**Minibinder Substitutions at an Arginine-Rich Helix of Ribosomal Protein uS15**

The most distinctive feature of this site is arginine: three of them stand in a row on one target helix, with more arginines and lysines nearby. The target is small ribosomal subunit protein uS15 from Candidatus Berkelbacteria, a member of a family that binds ribosomal RNA. The binder is a minibinder, a small designed protein of three helices. Structures and outcomes alike were computed, not measured; the binding effects described are plausible, but they remain predictions.

Target sequence: MPAKNPAAKPAAKKSTPAPKKKVAPKAPVSLVEQYRTHKTDTGSTEVQIAQLTDQVEELAKHLKKHGKDQDSRRGLLMMVGKRRRLLNYLKKSNEDRYKEVVVDLKLRK
Starting binder sequence: SEDELMNQLLALAVKLSTGIDEEILEEFESELKELERENEGKNNENSKLIKEFEEFGKEAREELEEEQSQ

In silico complex, binder last:
């Protein structure tokens, strides 16, 4: 019955897993990610341009087989217009990156 | 035909979207004028798409003129 050791020692063993995980390993990464997103959104812009380029190529192939498909013509023109606007935005915000993207687009053709 | 002109305009728009080339833009504008003349007075589905081509060309011309001002 004098097993009264519960107050003396049990609390000491749990300190191993908790302290290291709460130290803000996230804060430096989170701050960097916020900074990139807030300052320039060029990474997202480039991804959108690449996605639109793939979609334009697919729709252009479709139109070669179905040359009178009016819905596809309109869709293609809308995607091309959006890509142009994104490229123009990138040119104004980061001209060096814009030039790289244009070269890459011509190489993918 | 109007279909051939619309498909040609789309091909030119694709080229213009990766960089405004004045020669290609002039070709786009010339083909658009021809399409508009063939469609003049008609009230059909092509009239709506022609308006969208016109808006695309207007934006492209404005961008080219802005670049050439410097």
């Amino acid at each position: 019955m004098p097993a009264k050791n519960p107050a003396a020692k049990p609390a000491a063993k749990k300190s191993t897993p908790a302290p290291k995980k709460k130290v803000a390993p996230k804060a430096p990464v989170s701050l960097v990610e916020q900074y990139r997103t807030h300052k320039t959104d060029t990474g997202s812009t480039e991804v959108q341009i690449a996605q639109l380029t793939d979609q334009v190529e697919e729709l252009a192939k479709h139109l070669k087989k179905h040359g009178k498909d009016q819905d596809s013509r309109r869709g293609l023109l809308m995607m091309v217009g959006k890509r142009r606007r994104l490229l123009n935005y990138l040119k104004k915000s980061n001209e060096d990156r814009y030039k790289e993207v244009v070269v890459d687009l011509k190489l993918r053709k | 035909s109007e279909d051939e002109l619309m498909n040609q305009l789309l091909a030119l728009a694709v080229k213009l979207s990766t960089g405004i080339d004045e020669e290609i833009l002039e070709e786009f504008e010339s083909e658009l004028k021809e399409l508009e003349r063939e469609n003049e007075g008609k009230n059909n589905e092509n009239s709506k798409l022609i308006k969208e081509f016109e808006e695309f060309g207007k934006e492209a011309r404005e961008e080219l003129e802005e670049e050439q001002s410097q």

The arginine run is Arg83, Arg84 and Arg85 of the target. Leu76, Leu77 and Val80 form a greasy strip beside it, and Arg73 and Arg74 lie further along. The binder met this surface with helices 1 and 3. From helix 1, Leu10 packed on Arg73, Leu76 and Leu77, while Asp3 paired with Arg73. From helix 3, Phe56 covered Leu77, Val80, Gly81 and Arg84, and the acids Glu52, Glu59, Glu63 and Glu67 formed salt bridges with the basic residues. Each mutant below was built on the incumbent, the best design so far, and compared with it.

1. The first mutant placed leucine at Ala13, a helix 1 residue that only grazed the target's Leu77 and Val80. What was modeled here appeared to impair binding severely, and the incumbent stayed. Leu13 packed fully on Leu77 and Val80, but the binder's Phe56 lost its contact with Leu77 and Glu52 its salt bridge with Arg74. The larger side chain probably took space that its neighbors had been using.

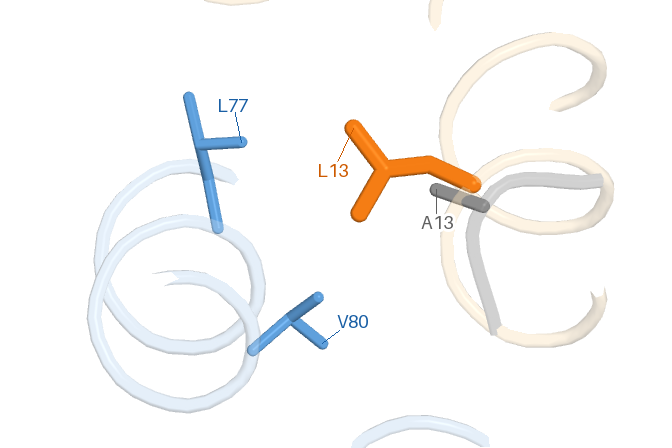
Close-up of leucine in place of Ala13, with the old side chain gray, the new one orange, and target residues Leu77 and Val80 blue. The close-ups each come from a single predicted structure, whose polar contacts are dashed; only those that persist from model to model count as bonds in the text.

2. The next substitution was methionine in place of Glu63, on helix 3, where the glutamate packed on the target's Arg84 and formed a salt bridge with it. Carrying this change, the complex was predicted to be about as stable as the incumbent, which was kept. Met63 packed on Arg84, Arg85 and Asn88, while Glu59 lost its salt bridge with Arg84 and Phe56 its packing there. Added greasy contact may have offset the lost charge pairing.

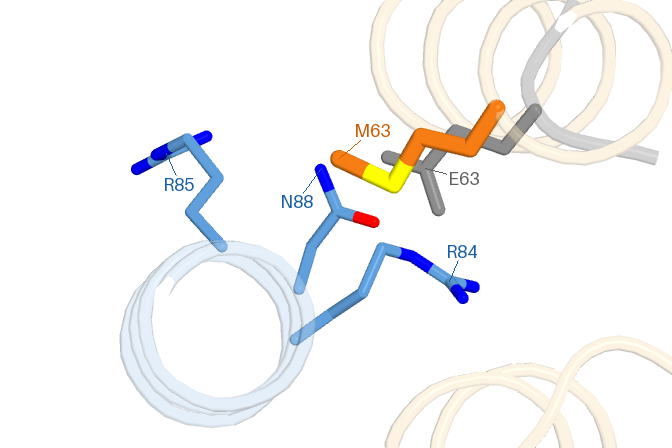
Close-up of methionine in place of Glu63, with target residues Arg84, Arg85 and Asn88.

3. Two substitutions came together: tryptophan in place of Leu16 on helix 1, which had brushed Arg84, and tyrosine in place of Leu49 on helix 3, which had packed on Arg73 and Arg74. Predicted affinity decreased relative to the incumbent, so neither was carried forward. Trp16 packed on Arg84, and its backbone hydrogen-bonded to the same residue; Tyr49 packed on Gln70 and Arg74. Phe56 and Glu59, however, both lost contacts with Arg84. The bulk of tryptophan may have crowded them, though the pair cannot be separated.

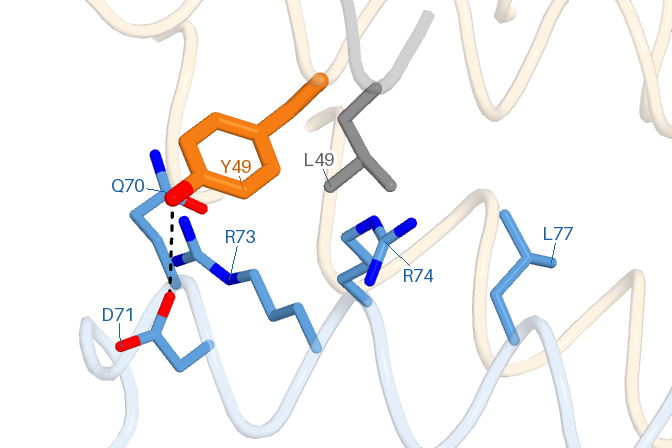
Close-up of tyrosine in place of Leu49, with target residues Gln70, Asp71, Arg73, Arg74 and Leu77.

4. Here alanine replaced Glu59, the helix 3 residue whose carboxylate formed salt bridges with Arg84 and Arg85. The modeled change appeared to leave binding essentially unaffected, and the incumbent stayed. Ala59 made no steady contact with the target, and Phe56 lost its packing on Arg84, but the backbone of Ser17 gained a hydrogen bond to Arg84. Other acids nearby may have supplied enough negative charge to cover the loss.

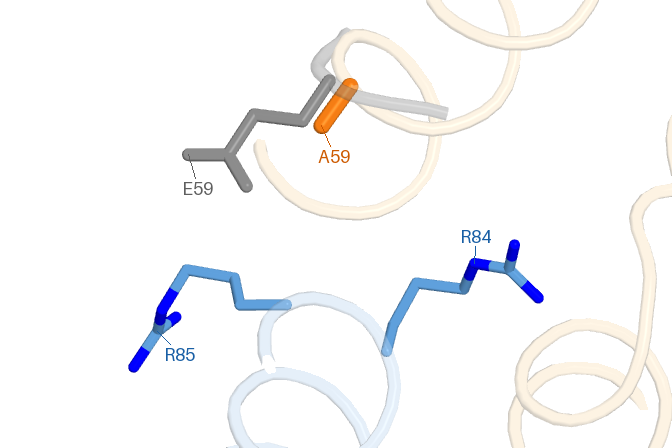
Close-up of alanine in place of Glu59, with target residues Arg84 and Arg85.

5. This mutant carried isoleucine in place of Val14, which packed on the target's Val56 from helix 1, and tyrosine in place of Phe56, which lay over Leu77, Val80, Gly81 and Arg84 from helix 3. The complex was predicted to be more stable than the incumbent, and both substitutions were carried forward. Ile14 and Tyr56 touched the same target residues as their predecessors, so the contacts do not explain the gain. Tyrosine keeps the aromatic ring and adds a polar hydroxyl, which may suit a surface that is part greasy and part arginine, but the benefit cannot be assigned to either change.

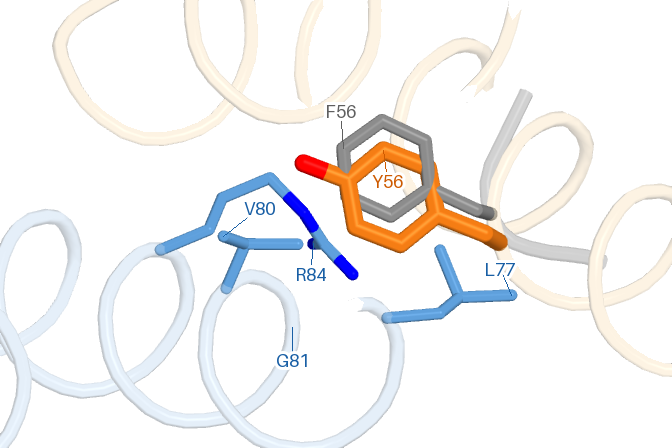
Close-up of tyrosine in place of Phe56, with target residues Leu77, Val80, Gly81 and Arg84.

6. Two helix 1 residues changed next: asparagine replaced Asp3, which packed on Lys68 and Arg73 and formed a salt bridge with Arg73, and threonine replaced Ile14, which packed on Val56. Affinity was predicted to fall sharply relative to the incumbent, which was retained. The binder shifted on the target. Asn3 only grazed Gly67, Thr14 only grazed Arg83, and Asn7 lost its hydrogen bonds to Arg73 and to the backbone of Gly67. Losing a negative charge opposite Arg73 is a likely contributor, although the threonine may share the blame.

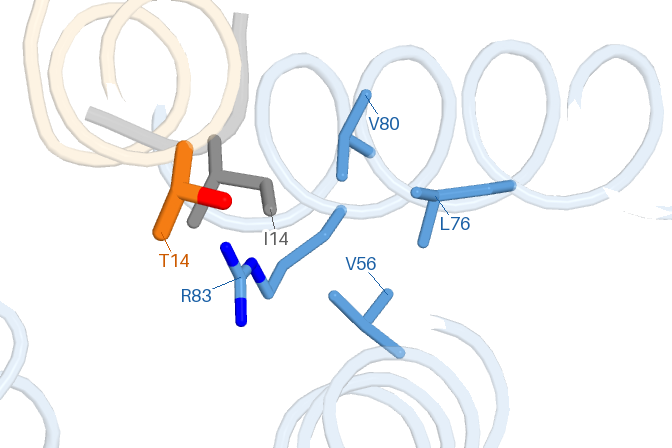
Close-up of threonine in place of Ile14, with target residues Val56, Leu76, Val80 and Arg83.

7. The substitution modeled in this case was methionine in place of Glu36, on helix 2, a residue with no steady target contact. It appeared to enhance binding, and it joined the incumbent. Met36 did not touch the target either; the one change at the interface was that Glu63 now packed on Asn88 as well. That is too little to explain the gain, which may have arisen within the binder itself.

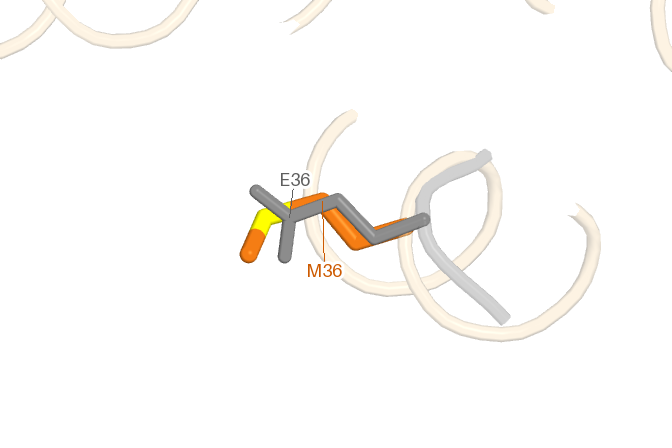
Close-up of methionine in place of Glu36, with no target residue close enough to be drawn.

8. Phenylalanine then replaced Leu25, another helix 2 residue without steady target contact. With this substitution, the complex was predicted to be far less stable than the incumbent, which stayed in place. Phe25 made no target contact. At the interface, Thr18 moved its packing from Leu105 to Leu107, and Glu63 gained a hydrogen bond to Asn88. These small shifts do not account for so large a loss; a poor fit of the bigger ring inside the binder is one possibility.

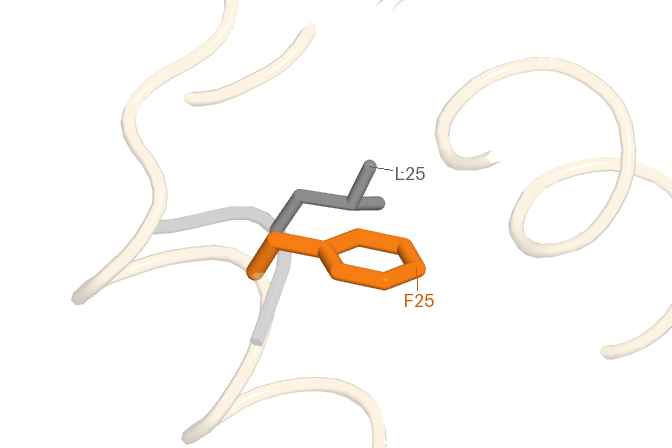
Close-up of phenylalanine in place of Leu25, with no target residue close enough to be drawn.

9. Position 59 was revisited with lysine in place of Glu59, which still formed salt bridges with Arg84 and Arg85. Predicted affinity decreased greatly relative to the incumbent, and the glutamate was kept. Lys59 sat near Arg85 with the same positive charge, and Glu66 lost its salt bridge with Lys92. Since alanine had been tolerated here in the earlier background, the likely fault was repulsion from the added positive charge more than the loss of the acid.

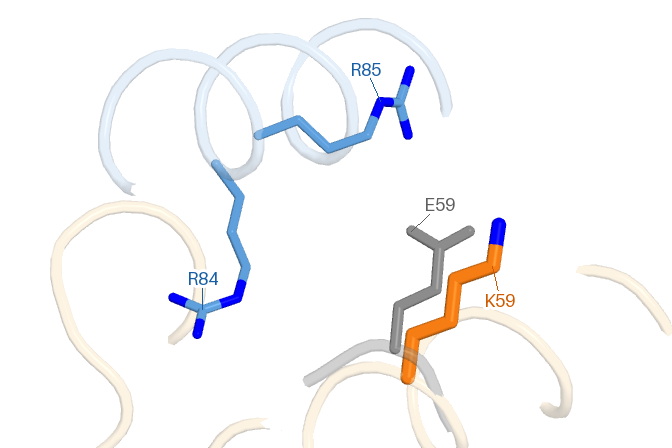
Close-up of lysine in place of Glu59, with target residues Arg84 and Arg85.

10. Glycine replaced Lys42, in a loop, and leucine replaced Arg61, on helix 3; neither original residue had a steady target contact. Together, as modeled, they appeared to impair binding severely, and both were dropped. The new residues did not touch the target. Thr18 traded Leu105 for Leu107, and Glu63 lost its packing on Asn88. The contacts do not explain the size of the drop, nor show which change caused it.

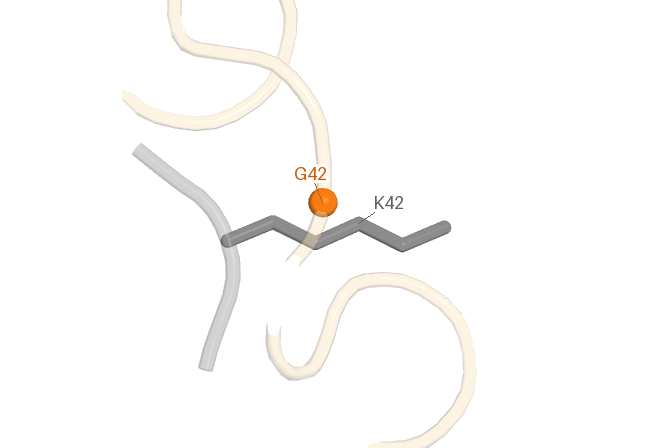
Close-up of glycine in place of Lys42, with no target residue close enough to be drawn.

11. The leucine at Ala13 returned, now paired with phenylalanine in place of Leu25. Ala13 grazed Leu77 and Val80, and Leu25 had no steady target contact. The complex was predicted to be far less stable than the incumbent, which remained. The binder shifted: Leu13 packed on Arg73, Leu76 and Leu77, and Phe25 reached Arg84, but Asp3 lost its salt bridge with Arg73 and Asn7 its hydrogen bond to the backbone of Gly67. Each substitution had also fared badly alone, and the added bulk probably prevented the original seating.

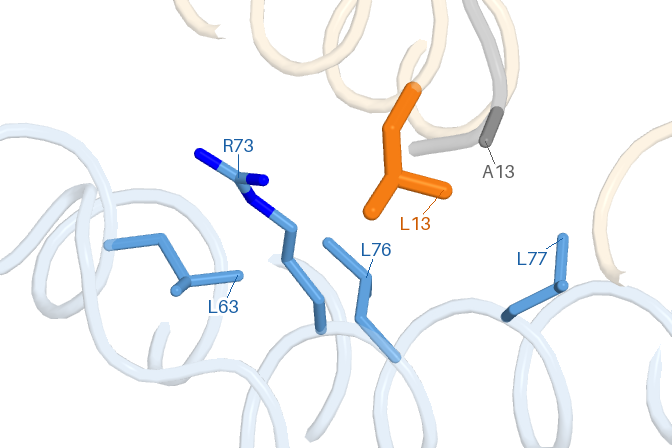
Close-up of leucine in place of Ala13, with target residues Leu63, Arg73, Leu76 and Leu77.

12. Methionine replaced Ala11 on helix 1, and phenylalanine replaced Asn39 on helix 2. Neither original residue made steady contact with the target. Affinity was predicted to decrease markedly relative to the incumbent, which was left unchanged. The new side chains did not reach the target, while Glu52 lost its packing on Arg74 and Thr18 moved from Leu105 to Leu107. The interface gives no clear cause, and the two changes cannot be told apart.

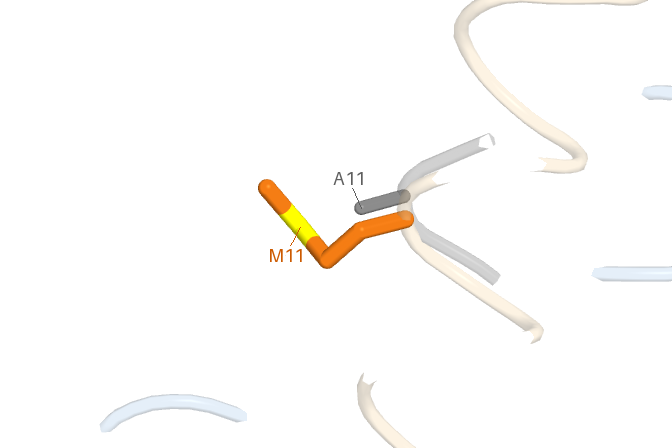
Close-up of methionine in place of Ala11, with no target residue close enough to be drawn.

13. Two helix 3 residues changed: aspartate replaced Leu49, which packed on Arg73 and Arg74, and isoleucine replaced Glu67, which formed a salt bridge with Lys91. The modeled pair appeared to impair binding severely, so neither was kept. Asp49 gained a salt bridge with Arg74 and a hydrogen bond to Gln70, whereas Ile67 made no steady target contact. The new polar contacts evidently did not make up for what was lost, perhaps including leucine's greasy packing, but the pair hides each share.

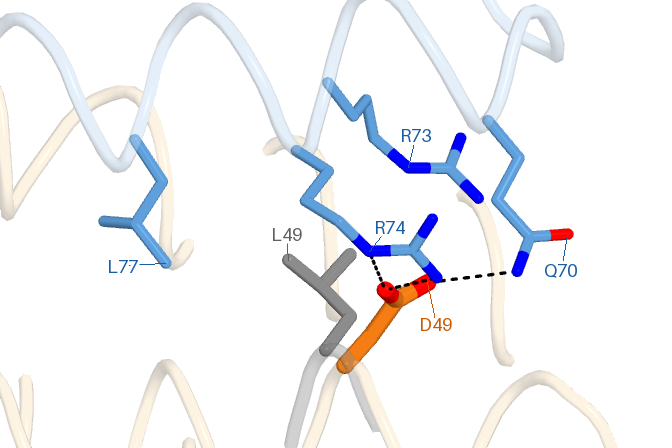
Close-up of aspartate in place of Leu49, with target residues Gln70, Arg73, Arg74 and Leu77.

14. Isoleucine replaced Thr18, near the end of helix 1, where the threonine packed on Leu105. The complex was predicted to be about as stable as the incumbent, which was retained. Ile18 spread over Arg83, Leu87, Leu105 and Lys106. The larger greasy side chain covered more of the target, yet this brought no clear predicted advantage, and the contacts do not say why.

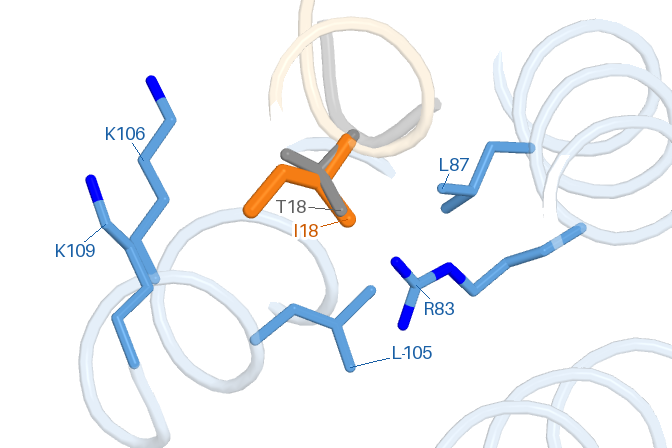
Close-up of isoleucine in place of Thr18, with target residues Arg83, Leu87, Leu105, Lys106 and Lys109.

15. Tyrosine replaced Leu16, the helix 1 residue that only brushed Arg84. Predicted affinity dropped heavily relative to the incumbent, and leucine stayed. Tyr16 made no steady target contact, and the binder shifted: Asp3 lost its salt bridge with Arg73, and Asn7 lost its hydrogen bond to the backbone of Gly67. A bulky aromatic probably does not fit here, in keeping with the poorer result when tryptophan was part of a pair.

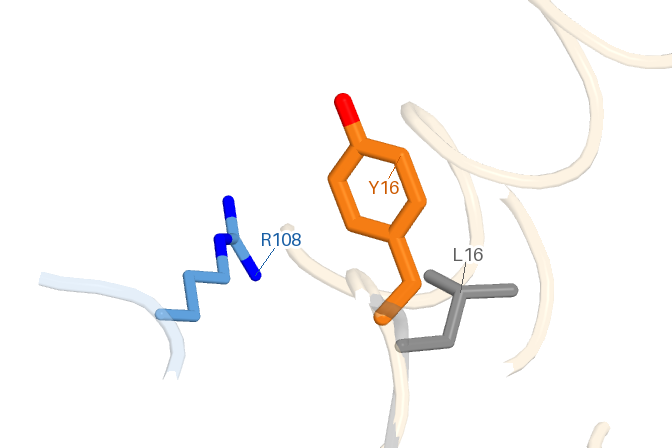
Close-up of tyrosine in place of Leu16, with target residue Arg108.

16. Phenylalanine replaced Leu10, which packed on Arg73, Leu76 and Leu77 from helix 1, and serine replaced Glu45, which grazed Gln70 from helix 3. As modeled, the pair appeared to impair binding severely, and the incumbent stood. Phe10 packed on the same target residues as leucine had, and Ser45 packed on and hydrogen-bonded to Gln70. Asn7, however, lost its hydrogen bonds to Arg73 and the backbone of Gly67. The larger ring may have disturbed that neighbor, though serine's part is unknown.

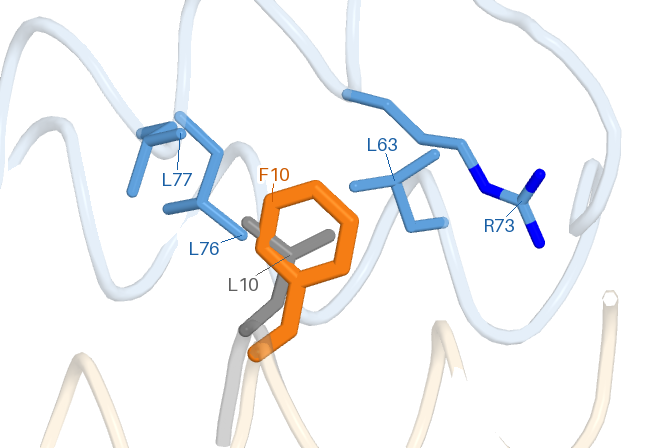
Close-up of phenylalanine in place of Leu10, with target residues Leu63, Arg73, Leu76 and Leu77.

17. Serine alone then replaced Leu10, which still packed on Arg73, Leu76 and Leu77. The complex was predicted to be far less stable than the incumbent, and leucine was kept. Ser10 formed a hydrogen bond to Arg73 but no longer packed on the leucines, while Asp3 lost its salt bridge with Arg73. A small polar side chain probably could not replace leucine's greasy contact.

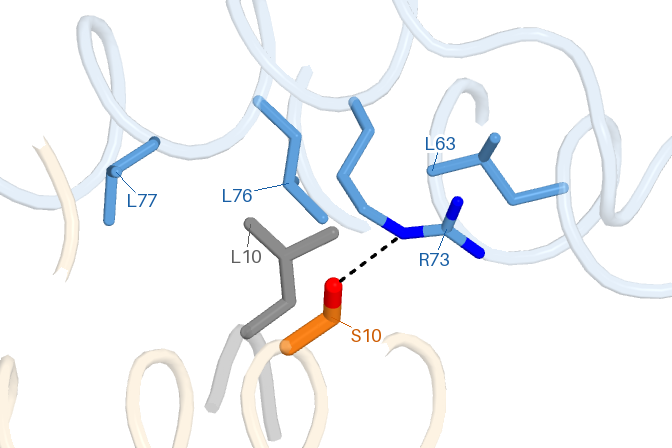
Close-up of serine in place of Leu10, with target residues Leu63, Arg73, Leu76 and Leu77.

The best design overall was therefore the mutant from paragraph 7, which carried isoleucine at 14, methionine at 36 and tyrosine at 56. It was predicted to bind far better than the starting design.

Final binder sequence: SEDELMNQLLALAIKLSTGIDEEILEEFESELKELMRENEGKNNENSKLIKEFEEYGKEAREELEEEQSQ

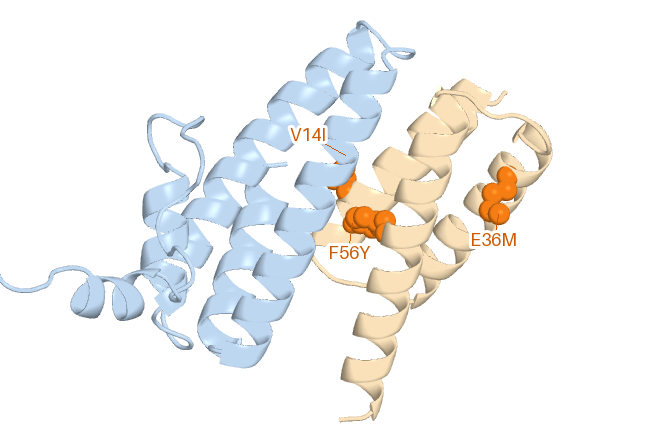
The whole final complex, with the target pale blue, the binder pale orange, and the side chains that differ from the start shown as orange spheres.

What this target wants from a binder, so far as the predictions favor anything, is a greasy center framed by negative charge. Position 10 carried the center and favored leucine: serine failed alone, and phenylalanine failed in company with another change. Position 56 suited an aromatic residue, and tyrosine belonged to a favorable pair. Leucine remained the choice at 49, although both alternatives there were tested only in pairs.

Around that center, acids faced the target's arginines and lysines. At 59 the charge itself seemed dispensable, but a positive one was strongly disfavored; at 63 methionine did as well as glutamate. Aspartate at 3 paired with Arg73 and is best kept, though its replacement was never tested alone. Position 18 accepted either threonine or isoleucine.

The predictions advise against added bulk at 13 and 16, where close neighbors seem to depend on a snug fit. They also advise against judging a residue by target contact alone. Phenylalanine at 25 was costly and methionine at 36 helpful, though neither position touched the target in the incumbent, and new contacts often accompanied a worse prediction.